# Tuning an antibody Fv against a Vibrionaceae excisionase

Target, the excisionase: MELLTLPANKWVGSNIVTATFGLTEEALNNYRQKVWQQGKHYLKIGTSGEASLRKAKIVYNIAEINTWIESYPQQ

Starting antibody Fv: VH: EVQLQQSGPELVKPGASVKMSCKASGYIFTFIILHWVKQKPGQGLEWIGYIDPGSGETKYNEKFKGKATLTSDKSSSTAYMELSSLASEDSAVYYCARFNFRKGLLYWGQGTLVTVSA VL: NIMMTQSPSSLAVSAGEKVTMSCKSSQSLLFSDLSIILLAWYQQKPGQSPKLLIYWASKRESGVPDRFTGSGSGTDFTLTISSVQAEDLAVYYCHQTLSGPTFGGGTKLEIK

The predicted pose of the binder on its target:
């Protein structure tokens, strides 16, 4: 029932992920490249009103990251 | 298993500097922020700052800017804290500590006792 | 700076009694959009390093006995020990990690 207290699909910046889990930017980059799925754990979003995404911001689904953390032994 | 092994006790004179270490094992050193905490004898815990061991980026409690300097060495998985211009109020146990991904400081070093004595 | 204030500074109780201690923050520790409260409780027994008890205000860390309960929201938080045991002799600290992490001043629990 604990998961019912977390907003589903809430997307946050890396600073919130660091504050919540203590993860560095290097860890986030590694997990995005090797284990996390775009659309589930993170998204790349445009920060301008243009059709092309020249500069993308990365946001994270903190609930999905928490589920991933709880599913694996952490070192 | 995750372990944080700190350097041994230091007896130092006022005005000197001291550099202590925290050797990490059991995890990828550059993936987790490492915190430093001060505790004067019989007193509470005081956050000093943290370091991102990958980038070297630091964040300090304003009280400790100019007093504490945090560094790290990726190749040895060791974080360091240097305290400068030591005075009697700097006599304390200093801890390194890290999150376990469960949103708290689960892993603590055993502490480094610093005694500033004339 | 988020200031953390704990009360009482100390208390003494008999084994088996219920203990409640307070932690107050100078601003909310809730990320309203996330329903996450960045507040933790630590136990420090004499001569030992602190031990994590509670995270996210109310979640017990693995291996922490059920008699320890964290509660509260916004700026007001409580740690409750439902039936104190002799081994609970310690200082208890609250800790926020939202902005420039800070600790409360601690509550010392003694057993009569």
């Amino acid at each position: 029932m604990e998961l019912l207290t977390l907003p589903a699909n809430k997307w946050v910046g890396s600073n919130i992920v660091t504050a919540t889990f203590g993860l560095t930017e290097e860890a986030l980059n590694n997990y995005r490249q090797k284990v996390w799925q775009q659309g589930k754990h993170y998204l790349k979003i445009g920060t301008s009103g243009e059709a092309s995404l020249r500069k993308a911001k990365i946001v994270y689904n903190i609930a999905e990251i928490n589920t991933w953390i709880e599913s694996y032994p952490q070192q | 298993e995750v372990q944080l092994q700190q350097s041994g006790p230091e007896l130092v004179k006022p005005g000197a500097s001291v550099k202590m270490s925290c050797k990490a094992s059991g995890y990828i050193f550059t993936f987790i922020i490492l915190h430093w905490v001060k505790q004067k004898p019989g007193q509470g815990l005081e956050w000093i700052g943290y370091i991102d061991p990958g980038s070297g980026e630091t964040k300090y409690n304003e009280k400790f800017k100019g007093k504490a300097t945090l560094t790290s060495d990726k190749s040895s998985s060791t974080a360091y804290m240097e305290l400068s211009s030591l005075a009697s109020e700097d006599s304390a146990v200093y801890y390194c500590a890290r999150f376990n991904f469960r949103k708290g400081l689960l892993y603590w070093g055993q502490g480094t006792l610093v005694t500033v004595s004339a | 700076n988020i200031m953390m204030t704990q009360s009482p500074s100390s208390l003494a109780v008999s084994a088996g009694e219920k203990v409640t201690m307070s932690c107050k923050s100078s601003q909310s520790l809730l990320f309203s959009d996330l329903s996450i409260i960045l507040l933790a409780w630590y136990q420090q027994k004499p001569g030992q390093s602190p031990k994590l008890l509670i995270y996210w205000a109310s979640k017990r860390e693995s291996g922490v006995p059920d008699r320890f309960t964290g509660s509260g929201s916004g700026t007001d938080f409580t740690l409750t020990i439902s039936s104190v045991q002799a081994e609970d002799l310690a200082v208890y600290y609250c800790h926020q990690t939202l902005s420039g992490p800070t600790f409360g001043g601690g509550t010392k629990l003694e057993i009569k």

The site centres on a target loop, Gly22 to Thr24, and its flanking helices. Heavy-chain Thr30, Phe31 and Ile33 in CDR-H1 hydrogen-bond to this loop through their backbones. CDR-H3 lies against target Phe21, Leu23 and Ile69, while CDR-L1 reaches target Lys10, Ile16 and Ile62.

Numbering is sequential along each chain, not an antibody scheme. Each mutant is made from, and compared with, the best design so far, called the baseline. Structures and outcomes alike are computed, and none is confirmed by experiment.

## 1. Heavy-chain F99Q + light-chain D33Y

F99Q + D33Y, applied to the starting Fv, yields a tighter predicted binder. Heavy-chain Phe99 rests on target Phe21 and Gly22, whereas glutamine hydrogen-bonds to the target Thr20 backbone. Light-chain Asp33 gives up a salt bridge to target Lys10, and the tyrosine covers target Val12, Ile16 and Ile62. A ring plausibly suits that nonpolar patch, though either change could be responsible. This mutant becomes the baseline.

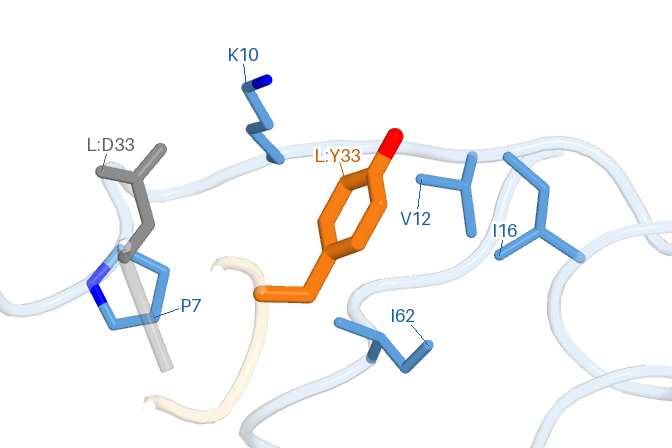
Light-chain D33Y, with the old binder laid onto the new pose, the old side chain gray, the new one orange, and target Lys10, Val12, Ile16 and Ile62 blue. Here and below, any dashes link polar atoms that lie close in one sampled model; the discussion ignores those that don't recur across predictions.

## 2. Heavy-chain F31Y + light-chain S32F + W56K

With F31Y + S32F + W56K present, the modelled hold on the target stays about the same. Heavy-chain Tyr31 keeps the phenylalanine's contacts and adds a hydrogen bond to target Asn30. Light-chain Phe32 finds target Ala8, and light-chain Lys56 loses the tryptophan's faint contact with target Glu70. The added contacts bring no net gain, and the baseline stands.

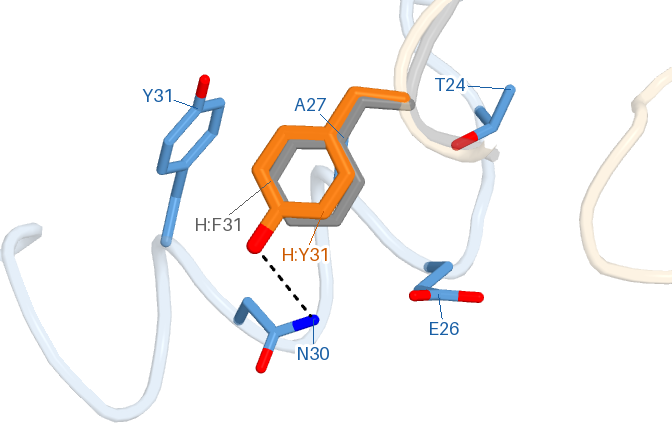
Heavy-chain F31Y beside target Glu26, Ala27, Asn30 and Tyr31.

## 3. Heavy-chain F31L + light-chain L34F

The F31L + L34F changes sharply reduce predicted affinity. In the baseline, heavy-chain Phe31 lies along target Glu26, Ala27, Asn30 and Tyr31, and light-chain Leu34 fits against target Phe21, Ile62, Ala63 and Asn66. The mutant cannot be placed reliably, so lost ring contact at one site and crowding at the other are only possibilities.

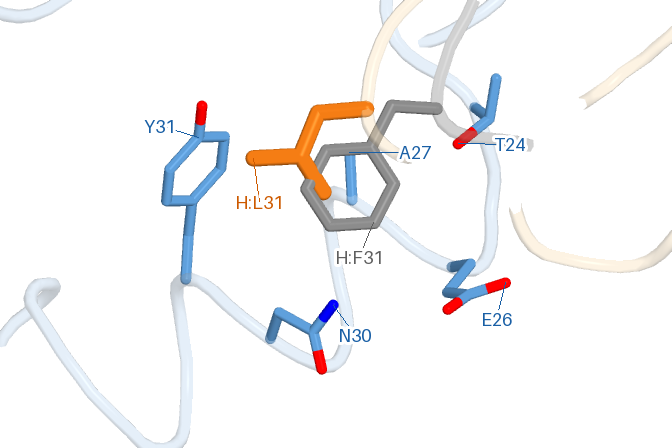
Heavy-chain F31L with target Glu26, Ala27, Asn30 and Tyr31.

## 4. Heavy-chain I32F + light-chain S35L

I32F + S35L yields a binder computed to be tighter. Heavy-chain Ile32 only grazes target Gly22 and Thr24, while phenylalanine settles against target Leu23. Nearby, heavy-chain Gln99 gains contact with target Gly22, and heavy-chain Phe101 trades target Gln74 for Tyr72. Light-chain position 35 has no lasting contact before or after, so the new ring is the likelier cause, although it is not tested alone. Both changes enter the baseline.

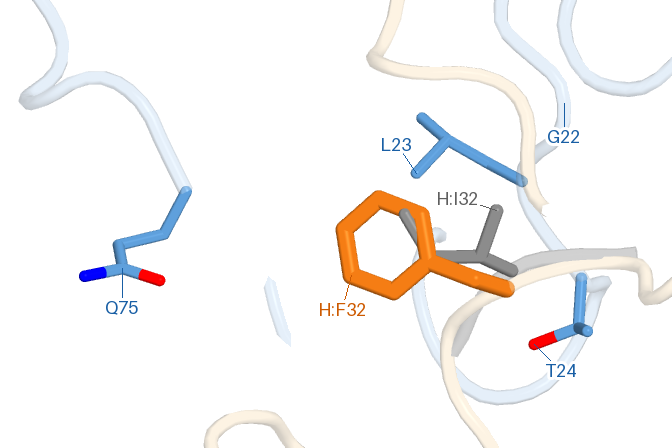
Heavy-chain I32F next to target Gly22, Leu23 and Thr24.

## 5. Heavy-chain R98N + Q99Y

Once R98N + Q99Y is present, the binder's hold is predicted to loosen greatly. Heavy-chain Tyr99 still meets target Phe21 and Gly22 but lacks the glutamine's hydrogen bond to the target Thr20 backbone. Heavy-chain Asn98 loses a marginal contact with target Gln75. Together with mutant 1, this suggests that position 99 prefers an amide to a ring, though the arginine may also support the loop's shape.

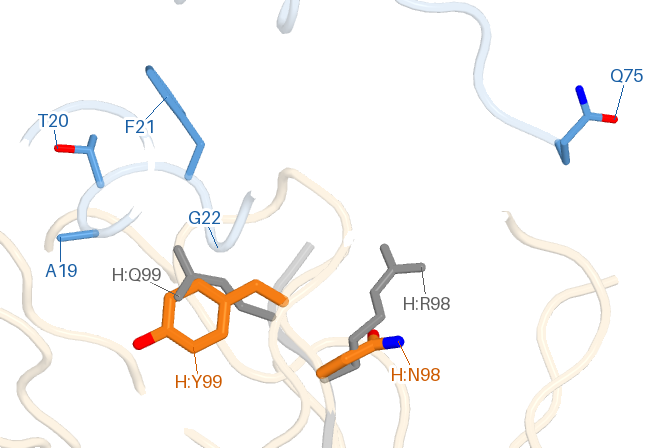
Heavy-chain R98N + Q99Y near target Thr20, Phe21, Gly22 and Gln75.

## 6. Heavy-chain F31V + D52W

The F31V + D52W pair severely reduces computed affinity. Baseline heavy-chain Phe31 and Asp52 both touch target Thr24, with the ring extending along the next helix. No trustworthy pose emerges for the mutant. Valine may be too short to replace the ring, or tryptophan too bulky beside the target loop.

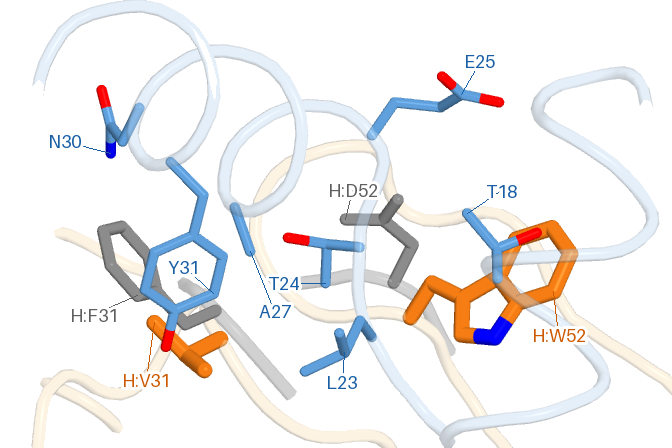
Heavy-chain F31V + D52W around target Thr24, Glu25, Ala27 and Asn30.

## 7. Heavy-chain R102H + light-chain Y33I

R102H + Y33I yields a binder predicted to match the baseline, which stays. Heavy-chain His102 keeps the arginine's contact with target Phe21, exchanges target Glu70 for Thr20, and hydrogen-bonds to target Asn66. Light-chain Ile33 meets target Ile62 instead of Val12 and Ile16. Heavy-chain Gln99 loses its contacts with target Thr20 and Gly22, and heavy-chain Phe101 leaves target Tyr72, so gains and losses may cancel.

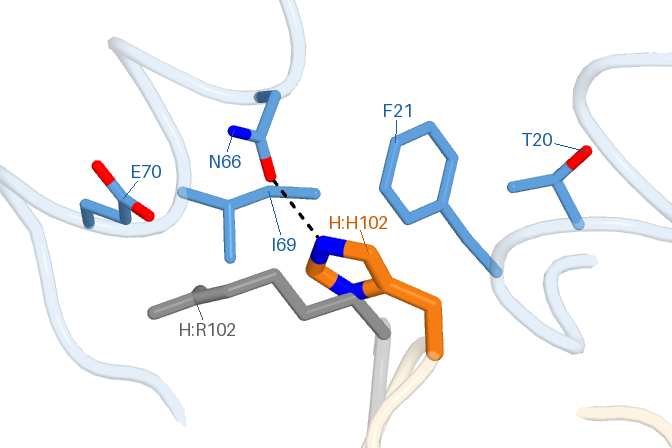
Heavy-chain R102H among target Thr20, Phe21, Asn66 and Glu70.

## 8. Heavy-chain R102D + light-chain L35V

With R102D + L35V in place, the modelled hold loosens. Heavy-chain Asp102 stays on target Phe21 but, unlike arginine, does not touch target Glu70. Light-chain position 35 remains without a stable partner. Repulsion between the new carboxylate and that glutamate is a reasonable inference.

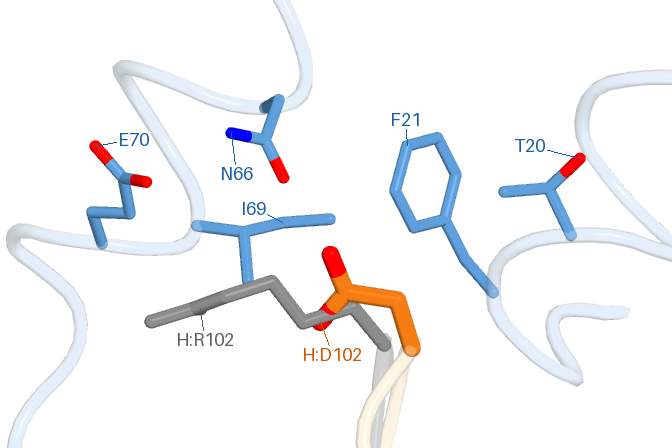
Heavy-chain R102D with target Phe21, Ile69 and Glu70.

## 9. Heavy-chain F101V + R102H

The F101V + R102H changes reduce predicted affinity. Heavy-chain Phe101 nestles against target Leu23, Ile69 and Tyr72 and shares a backbone hydrogen bond with target Phe21. Valine touches target Phe21, Ile69 and Gln74 without that bond, and heavy-chain His102 retains only target Phe21. Because histidine is tolerated in mutant 7, the missing ring is the stronger suspect.

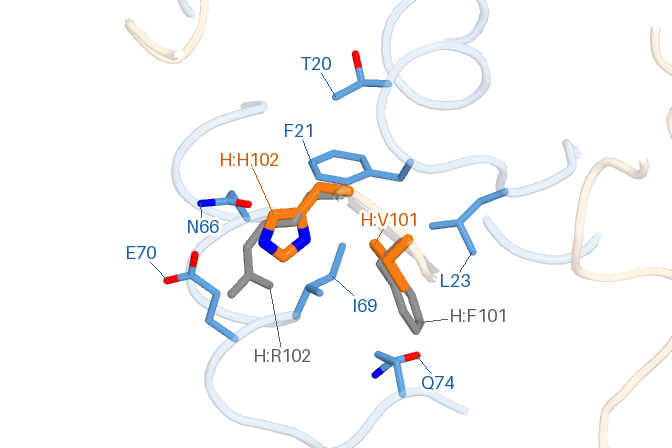
Heavy-chain F101V + R102H facing target Phe21, Leu23, Ile69 and Gln74.

## 10. Heavy-chain F31H + N100R

F31H + N100R, applied to the baseline, yields a looser predicted binder. Heavy-chain His31 loses target Tyr31 and part of the hydrogen bonding to target Thr24. Heavy-chain Arg100 leans on target Gln74, which asparagine only brushes, and light-chain Phe31 leaves target Ile16. A smaller, more polar ring may cover the helix less well, but the arginine could share the blame.

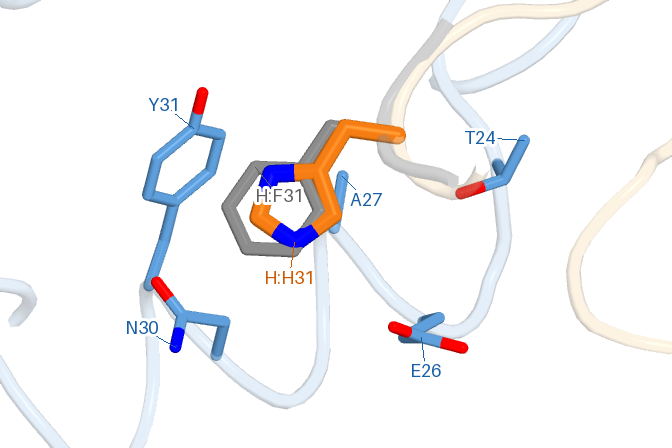
Heavy-chain F31H alongside target Thr24, Ala27, Asn30 and Tyr31.

## 11. Heavy-chain R102G + K103P + light-chain I36K

Provided R102G + K103P + I36K is present, the hold is expected to tighten. Heavy-chain Gly102 surrenders the arginine's packing against target Phe21 and Glu70, and heavy-chain Pro103, like the lysine before it, hardly reaches the target. Light-chain Lys36 replaces an unengaged isoleucine and forms a salt bridge with target Glu70, as the existing light-chain Lys59 now does too.

Heavy-chain Ile33 gains target Thr18, heavy-chain Phe101 returns from target Tyr72 to Gln74, and heavy-chain Phe31 loses target Tyr31. Removing the arginine may open the glutamate to the lysines, but no change is isolated. All three are carried forward.

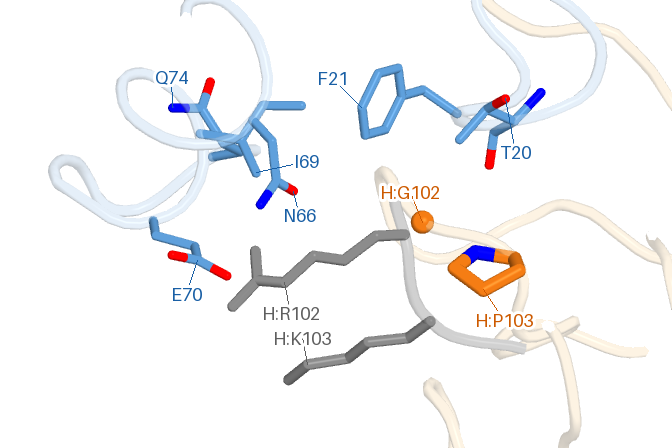
Heavy-chain R102G + K103P near target Thr20, Phe21, Glu70 and Gln74.

## 12. Heavy-chain D52S + light-chain K59I

The D52S + K59I pair is about neutral for predicted affinity and is not kept. Heavy-chain Ser52 largely withdraws from target Thr24, and light-chain Ile59 cannot keep the salt bridge to target Glu70. Heavy-chain Phe101 gains contact with target Tyr31 and a backbone hydrogen bond to target Phe21. Either these compensate, or the lost contacts matter little.

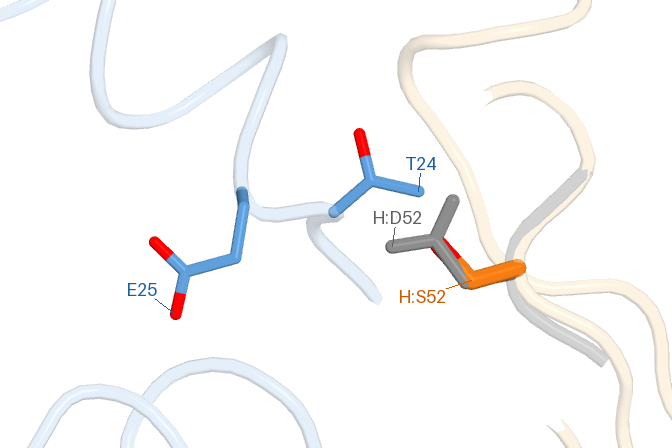
Heavy-chain D52S beside target Thr24 and Glu25.

## 13. Light-chain Y33K + L34K

Y33K + L34K yields a far looser modelled binder. Light-chain Tyr33 and Leu34 together cover target Asn9, Val12, Ile16, Ile62, Ala63 and Asn66, and neither lysine finds a lasting partner. Light-chain Phe31 also loses target Thr20, and heavy-chain Phe101 loses target Gln74. This largely nonpolar surface probably cannot repay the cost of stripping water from charged side chains.

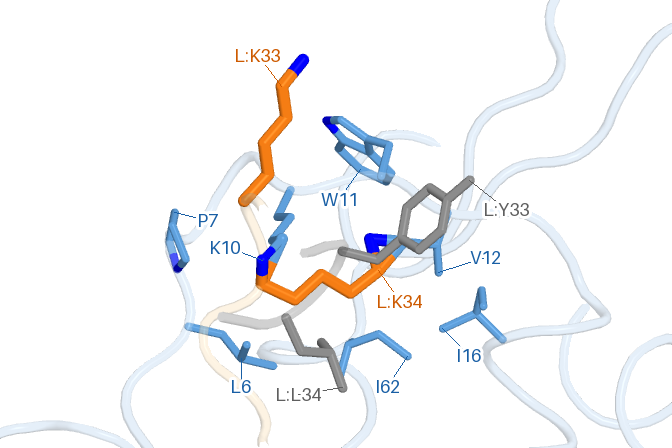
Light-chain Y33K + L34K, with the old binder laid onto the new pose, near target Lys10, Val12, Ile16 and Ile62.

## 14. Heavy-chain G102F + light-chain S32G

With G102F + S32G present, the predicted hold is essentially unchanged, and the baseline remains. Heavy-chain Phe102 reaches target Ile69 and Glu70, which glycine does not, and light-chain Gly32 newly skims target Pro7. Possibly offsetting this, heavy-chain Ile33, heavy-chain Gln99 and light-chain Tyr33 lose target Thr18, Phe21 and Asn9, respectively.

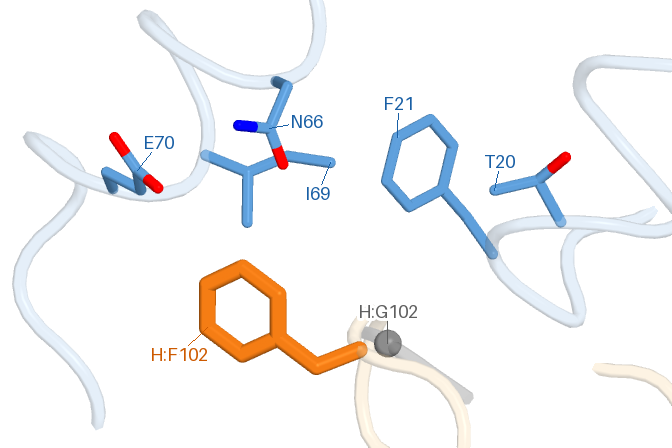
Heavy-chain G102F with target Phe21, Ile69 and Glu70.

## 15. Heavy-chain T30K + light-chain Y33F

The T30K + Y33F changes reduce computed affinity. Heavy-chain Lys30 swaps the threonine's hydrogen bond to target Glu26 for a salt bridge, while light-chain Phe33 loses target Ile16. Light-chain Lys59 also parts from target Glu70, and heavy-chain Phe101 from target Gln74. The compact threonine or the tyrosine hydroxyl may help seat its loop, but the contacts do not settle which.

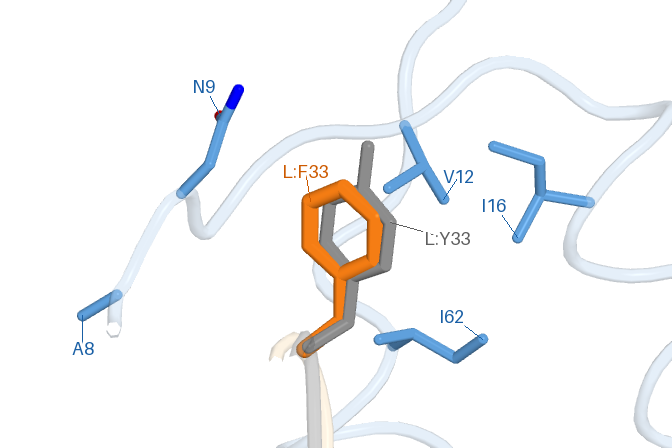
Light-chain Y33F over target Asn9, Val12, Ile16 and Ile62.

## 16. Heavy-chain D52E + G54A

D52E + G54A yields a binder predicted to be on a par with the baseline. The longer heavy-chain Glu52 keeps target Thr24 and hydrogen-bonds to the target Glu25 backbone, while heavy-chain Ala54, like glycine, only grazes target Glu26. Heavy-chain Arg98 and Tyr107 engage target Gln75, and light-chain Tyr33 loses target Asn9. The new contacts apparently add little, and neither change is kept.

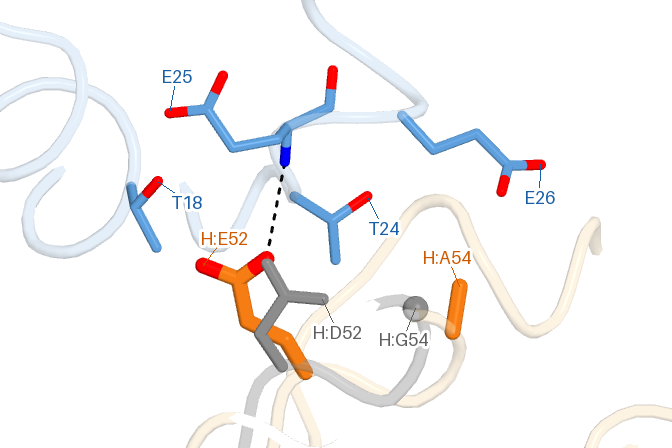
Heavy-chain D52E + G54A next to target Thr24, Glu25 and Glu26.

## The final design

Mutant 11 is the best overall, with a confidently modelled interface and far better predicted binding than the start. It carries heavy-chain I32F + F99Q + R102G + K103P and light-chain D33Y + S35L + I36K.

Final sequence: VH: EVQLQQSGPELVKPGASVKMSCKASGYIFTFFILHWVKQKPGQGLEWIGYIDPGSGETKYNEKFKGKATLTSDKSSSTAYMELSSLASEDSAVYYCARQNFGPGLLYWGQGTLVTVSA VL: NIMMTQSPSSLAVSAGEKVTMSCKSSQSLLFSYLLKILLAWYQQKPGQSPKLLIYWASKRESGVPDRFTGSGSGTDFTLTISSVQAEDLAVYYCHQTLSGPTFGGGTKLEIK

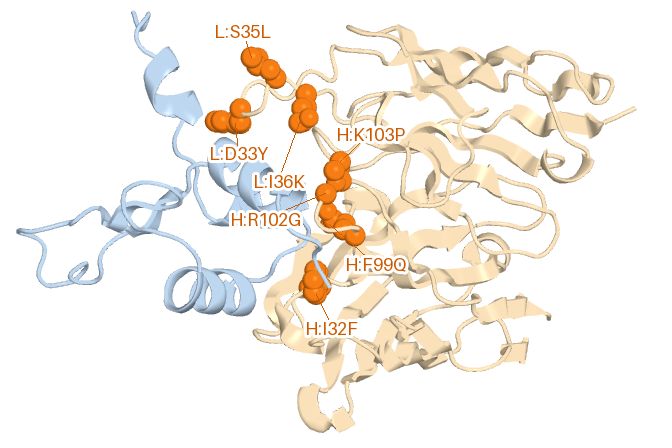
The whole final complex, with the target pale blue, the binder pale orange and the side chains that differ from the start as orange spheres.

## What this target wants from a binder

Around the target's Gly22 to Thr24 loop, the predictions favor backbone hydrogen bonds flanked by rings. Heavy-chain Thr30, Phe31 and Ile33 supply the bonds, phenylalanine or tyrosine at heavy-chain 31 covers the adjoining helix, and heavy-chain Phe32 and Phe101 meet target Leu23. At heavy-chain 99 they favor glutamine, which bonds to the backbone of target Ala19 and Thr20.

They also favor light-chain Phe31, Tyr33 and Leu34 on the nonpolar patch around target Ile16 and Ile62, and a positive charge, as on light-chain Lys36, near target Glu70. Heavy-chain 102 tolerates varied side chains, and heavy-chain 52 accepts serine or either acid.

Designs fare worse in the predictions with smaller side chains at heavy-chain 31 or 101, a ring at heavy-chain 99, tryptophan at heavy-chain 52, aspartate near target Glu70, or lysines on the nonpolar patch. Every mutant combines changes, so each of these preferences remains an inference.